Binder variants against a DUF6457 domain-containing protein

The target was a DUF6457 domain-containing protein from Actinomycetes.

Target sequence: MSVLEDWINAVCGELGLERCEIDRDLVLDLARDVAHGVARPGAPLTAYLLGLAVGRGEPARDAAARLTEMAENWAAEPAEKAEVPRQERGPAEEPVLDDA

Starting binder sequence: HNPNYTKEDAIMDTITIAINLKLIKKVTKIAKRLIKQIEKAGEEDPDDLYDMLSIVMYIIAKATDRVIALKERMAAA

The predicted pose of the binder on its target:
């Protein structure tokens, strides 16, 4: 998205970073997989974890592929790993008006 | 042990660490602002804000690694 690319370039300029240090597509593809497979707020957190893994020497594509696989598996059976809301009305249903 | 690691190298690494810690601090402020904007936006157009936050968090993590690597190099000298 051109607005996002302009923003990234502006941020890099402000912070003294080279634009090539940021593999935008890799980061955002992973973020999208996490948002869809786990939860939207998990996307930026996973992008942070990718950065740490890459910084410690892991190849970026390998680390991102593992994280994408984890996100996809997370979505396959919610009751398998965590206490996930069992009701379909969890995210945005009338109960929100109960000041939840 | 690095026989080519001079006192000037250590000074430069220390300066570079300080610069990157300042970078992390600045980018963290941007991340916090984005998080507040996401919270206020609720369901309205949060995808752009989440994309921006993902990029910012990645930048923070890479800068953190740079600091870690420099500290490890200094400790090994």
């Amino acid at each position: 998205m051109s607005v996002l690319e302009d923003w990234i370039n502006a941020v890099c300029g402000e912070l003294g970073l080279e634009r090539c240090e940021i593999d935008r597509d890799l980061v955002l593809d992973l973020a999208r997989d996490v948002a869809h497979g786990v939860a939207r707020p998990g996307a930026p957190l996973t992008a942070y974890l990718l950065g740490l893994a890459v910084g410690r020497g892991e190849p970026a594509r390998d680390a991102a592929a593992r994280l994408t696989e984890m996100a996809e598996n997370w979505a396959a059976e919610p009751a398998e790993k965590a206490e996930v809301p069992r009701q379909e009305r969890g995210p945005a249903e009338e109960p929100v008006l109960d000041d939840a | 042990h690095n026989p080519n690691y001079t006192k000037e190298d250590a000074i430069m690494d220390t300066i570079t660490i300080a610069i990157n810690l300042k970078l992390i601090k600045k980018v963290t402020k941007i991340a916090k602002r984005l998080i507040k904007q996401i919270e206020k936006a609720g369901e309205e157009d949060p995808d752009d804000l989440y994309d921006m936050l993902s990029i910012v968090m990645y930048i923070i993590a890479k800068a953190t690694d740079r600091v870690i690597a420099l500290k490890e190099r200094m400790a090994a000298a």

All structures and binding outcomes here were computed predictions, and none was measured.

1. The first variant carried K62->R in the binder's second helix, where lysine had hydrogen-bonded to the backbone of target E21. The edit was predicted to boost binding greatly, and the variant became the running best. Arginine lay against target G51 and V54. Both side chains are positive, so the gain may have come from arginine's longer reach and broad, flat tip.

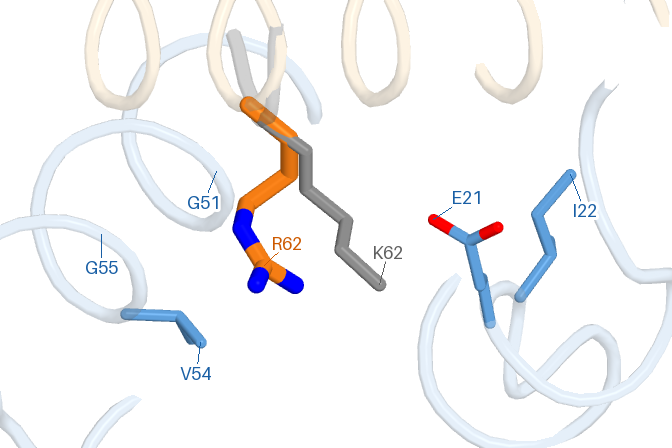
K62->R near target E21, G51 and V54, with the old side chain in gray, the new one in orange and target residues in blue. These views use one predicted model apiece and draw its polar contacts as dashes; only those that persist from model to model count as bonds in the text.

2. In the binder's first helix, L23->R replaced a leucine that had rested on target L15 and L17. This was predicted to boost binding and was carried forward. Arginine kept those contacts and added hydrogen bonds to the backbone of target L15 and G16, while binder K26 bonded to the backbone of target E14. Arginine's hydrocarbon stem probably stood in for leucine while its tip engaged carbonyls exposed at the end of a target helix.

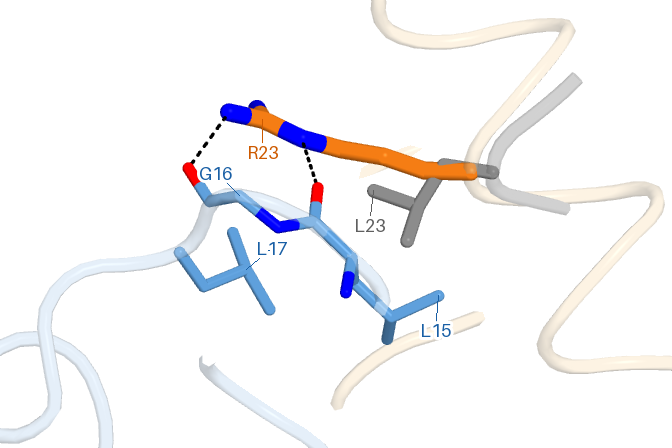
L23->R beside target L15, G16 and L17.

3. R23->E reversed the charge of the binder residue that had touched target L15 and L17 and bonded to the backbone of L15 and G16. The variant was predicted to diminish binding, so R23 stayed. Glutamate lost those contacts and sat against the similarly charged target E14. Repulsion was a likely cause, together with glutamate's inability to donate hydrogen bonds to backbone carbonyls.

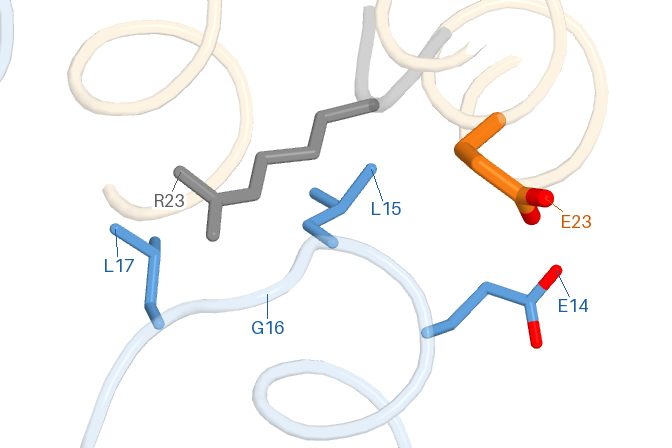
R23->E beside target E14, L15, G16 and L17.

4. R62->K restored lysine where the binder's arginine had lain against target G51 and V54. It was predicted to diminish binding sharply and was dropped. Lysine still touched both residues and bonded to the backbone of target E21, but binder R66 lost its salt bridge to E21. That loss may have contributed, as the contacts of position 62 itself did not explain so large a drop.

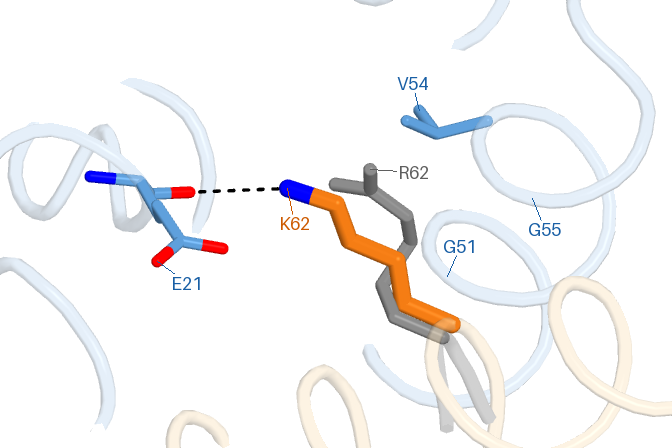
R62->K near target E21, G51, V54 and G55.

5. S54->F put an aromatic ring in the binder's second helix, where serine had only grazed target V27, L28, A31, A43, P44 and A47. The edit was predicted to diminish binding greatly, leaving the running best unchanged. Phenylalanine pressed on target L28, A31, A43 and P44, while binder R23 lost its backbone bonds to target L15 and G16. The ring may have been too large for the space, shifting the binder at the expense of contacts elsewhere.

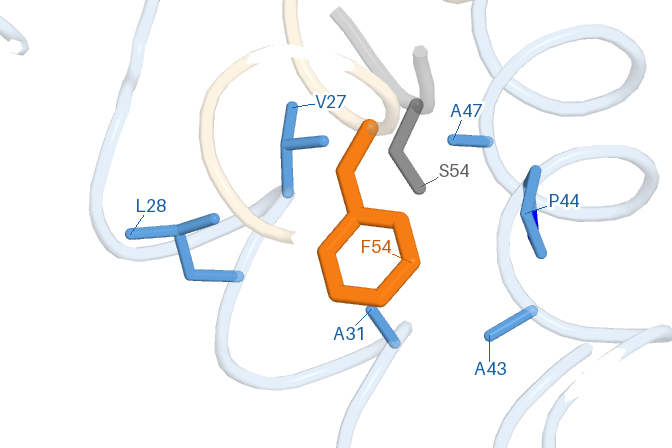
S54->F among target V27, L28, A31, A43, P44 and A47.

6. With R62->N, a short, neutral side chain replaced the binder arginine that had contacted target G51 and V54. Predicted to diminish binding substantially, this variant was set aside. Asparagine made only faint contact with target G51, V54 and G55. It probably lacked the length to cover this patch, and losing a positive charge near target E21 may also have mattered.

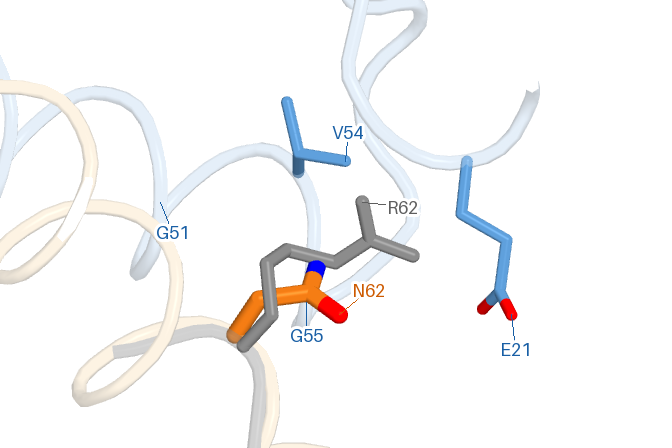
R62->N near target E21, G51, V54 and G55.

7. A61->G removed a methyl group from the binder's second helix, where alanine had sat against target Y48, G51 and L52. The edit was predicted to boost binding and joined the running best. Glycine scarcely touched those residues, but binder Y58 gained contacts with target I22, A47 and V54. Removing the methyl probably let the helices settle closer, outweighing both glycine's usual cost to helix stability and a lost salt bridge between binder R66 and target E21.

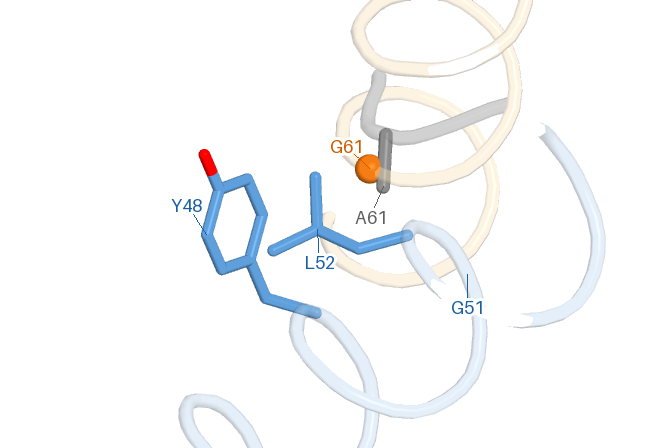
A61->G facing target Y48, G51 and L52.

8. This variant combined R23->M and M52->Y. Binder R23 had bonded to the backbone of target L15 and G16 and touched L15 and L17, while binder M52, in the second helix, had rested on target W7. Together the edits were predicted to diminish binding greatly, and neither was kept. Methionine retained the leucine contacts without the hydrogen bonds, and tyrosine touched target L4 and W7. The missing bonds, the bulkier ring or both could have been responsible.

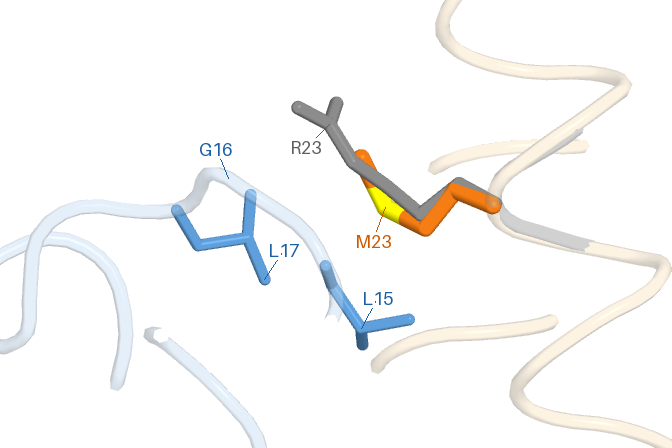
R23->M beside target L15, G16 and L17.

9. T64->I made a position in the binder's second helix more hydrophobic, replacing a threonine that had touched target L52. The edit was predicted to diminish binding, and threonine was retained. Isoleucine reached target Y48 as well as L52, but binder R62 lost contact with target G55. The larger side chain may have held the helices apart despite making more contact itself.

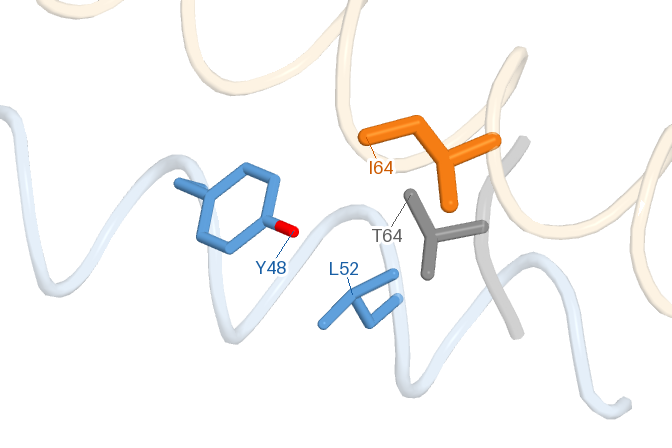
T64->I facing target Y48 and L52.

10. T64->F placed a ring at the same binder position, where threonine had leaned on target L52. This variant was predicted to diminish binding severely and was discarded. Phenylalanine still touched target L52, while the distant binder R23 lost its bonds to the backbone of target L15 and G16. Taken with the isoleucine result, this suggested that added bulk here disturbed how the whole binder sat.

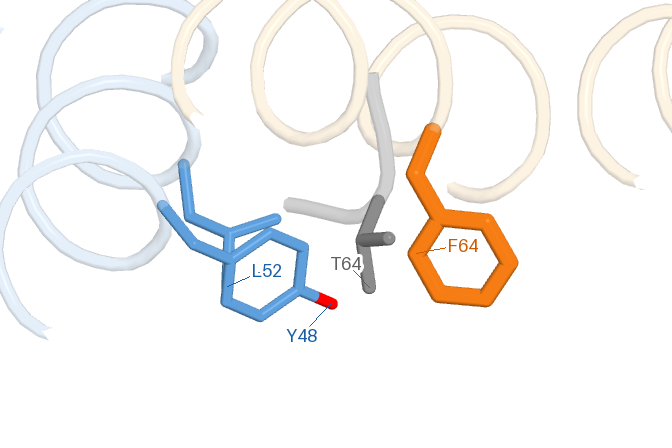
T64->F facing target Y48 and L52.

11. G61->V introduced a branched side chain where the binder's glycine had only brushed target Y48, G51 and L52. Valine was predicted to diminish binding greatly, so glycine remained. The complex could not be modelled reliably, leaving no new contacts to interpret. Still, the preference for glycine over alanine, and valine's much poorer showing, suggested very little room opposite target G51.

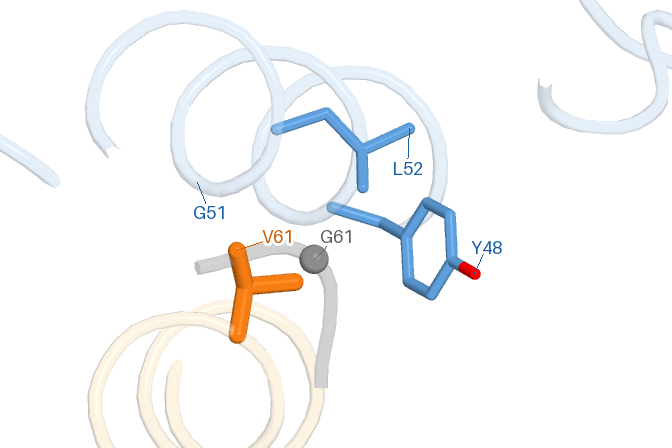
The site of G61->V, with target Y48, G51 and L52.

12. D65->G removed an aspartate from the binder's second helix that had touched target L52, G55 and R56 and formed a salt bridge with R56. The variant was predicted to boost binding and became the running best. Glycine itself made little contact, but backbone-to-backbone hydrogen bonds appeared between binder G61 and target L52, and between binder R66 and target G55. A closer approach of the main chains was apparently worth more than the salt bridge.

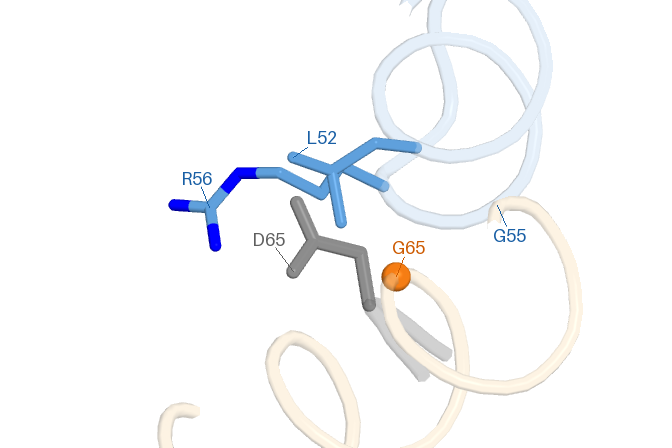
D65->G facing target L52, G55 and R56.

13. R62->K was next made in a binder carrying G61 and G65. Arginine had touched target E21, G51 and V54, with a salt bridge to E21 and hydrogen bonds to the backbones of E21 and G51. Predicted binding was essentially unchanged, and the running best kept R62. Lysine preserved the hydrogen bonds and the contacts with target G51 and V54, though not the salt bridge. The closer fit allowed by the glycines may have made arginine less important than in variant 4.

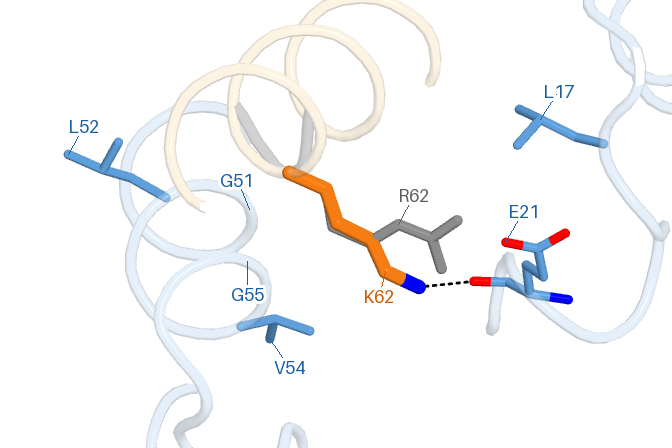
R62->K among target L17, E21, G51, L52, V54 and G55.

14. M52->Y was paired with G65->D. Binder M52 had lain on target W7, and binder G65 had skimmed target L52, G55 and R56. The pair was predicted to diminish binding sharply and was not carried forward. Tyrosine contacted target L4, W7 and P95. Aspartate regained the salt bridge to target R56, but the main-chain bonds from binder G61 and R66 disappeared. Undoing that close fit probably hurt, in line with variant 12, while tyrosine's share remained unknown because it was never tried alone.

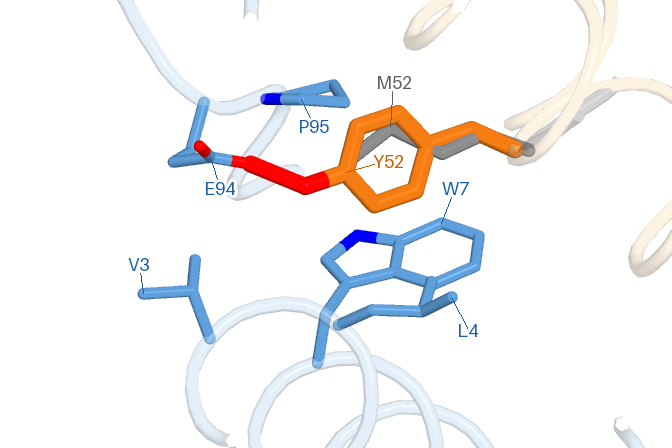
M52->Y near target L4, W7 and P95, with the old binder laid onto the new pose.

15. This variant carried V27->G in the binder's first helix and P46->L in its second. The valine had touched target L15, and the proline target R40. Jointly the edits were predicted to boost binding, and both entered the running best. Glycine hardly reached target L15, while leucine kept the contact with target R40. Binder E43 gained a salt bridge to target R40, binder Y50 met target P41, and binder R23 regained contact with target L15. Replacing proline may have made the helix more regular, or removing valine may have made room, but neither edit could be credited separately.

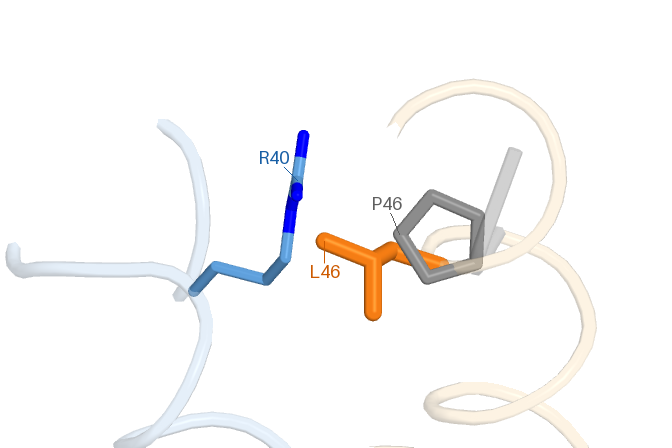
P46->L beside target R40.

16. K26->E reversed a charge in the binder's first helix, where lysine had rested against target L15. The edit was predicted to leave binding about the same and was not adopted. Glutamate sat near the negative target E14, while binder I30 gained contact with target L15, binder D51 met target L4, and the backbone of binder M52 bonded to target W7. These gains may have offset the repulsion, or the position may simply have contributed little.

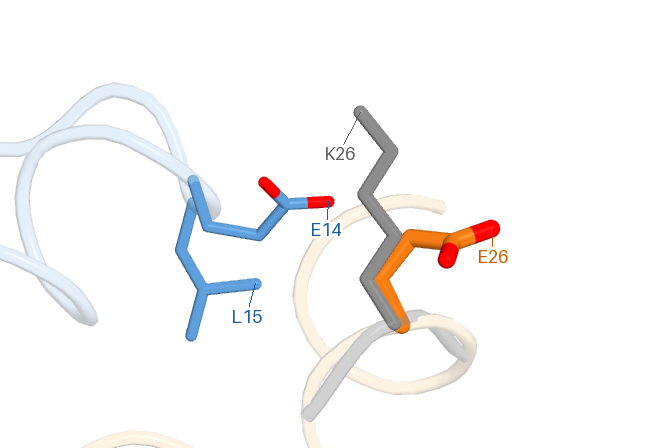
K26->E beside target E14 and L15.

17. D51->N and R62->K were made together in the binder's second helix. Aspartate had touched target L28 and formed a salt bridge with target R32, while arginine had formed one with target E21 and lain against G51 and V54. Predicted binding held roughly steady, and the running best stood. Both salt bridges were lost, but asparagine touched target L4 and L28, and lysine kept arginine's other contacts. Neither charge pair seemed essential in this setting.

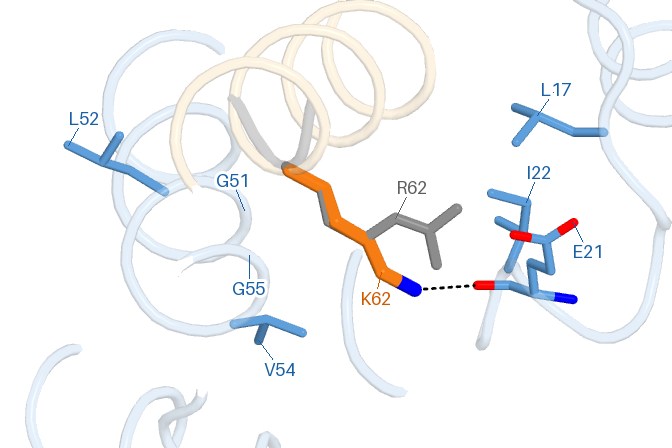
R62->K among target L17, E21, I22, G51, V54 and G55.

The best design overall was variant 15, which carried L23->R, V27->G, P46->L, A61->G, K62->R and D65->G. Together these edits were predicted to boost binding greatly over the start, and the interface was modelled with confidence.

Final binder sequence: HNPNYTKEDAIMDTITIAINLKRIKKGTKIAKRLIKQIEKAGEEDLDDLYDMLSIVMYIIGRATGRVIALKERMAAA

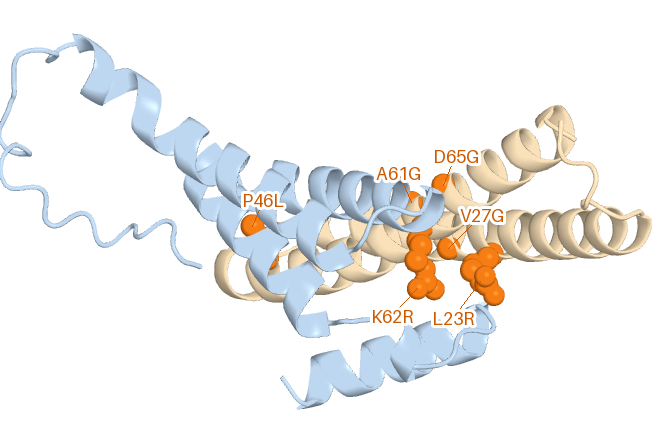
The whole final complex, with the target in pale blue, the binder in pale orange and side chains that differ from the start as orange spheres.

The predictions favored a binder whose second helix laid a largely hydrophobic face along the target. Binder M52 and V56, helped by L34 from the first helix, covered target W7. Binder I55, Y58 and I59 gathered around target I22, while binder Y50, L53, M57 and I60 lined the stretch from target R40 to Y48. Most of these positions were never edited, so their importance was inferred from the modelled contacts.

Where the helices approached most closely, the predictions favored small residues: glycine at binder positions 61 and 65, and threonine over larger hydrophobic residues at 64. Binder position 62 called for a long, positive side chain, with lysine matching arginine only once both glycines were present. At binder position 23, arginine did best, probably by combining hydrophobic contact with hydrogen bonds to the target backbone. Binder G27 and L46 were favored as a pair.

The predictions argued against added bulk at binder positions 54, 61 and 64, a short neutral residue at 62, aspartate at 65, and a negative charge at 23 beside target E14. A close fit between the backbones generally appeared to matter more than an extra side-chain contact or an individual salt bridge.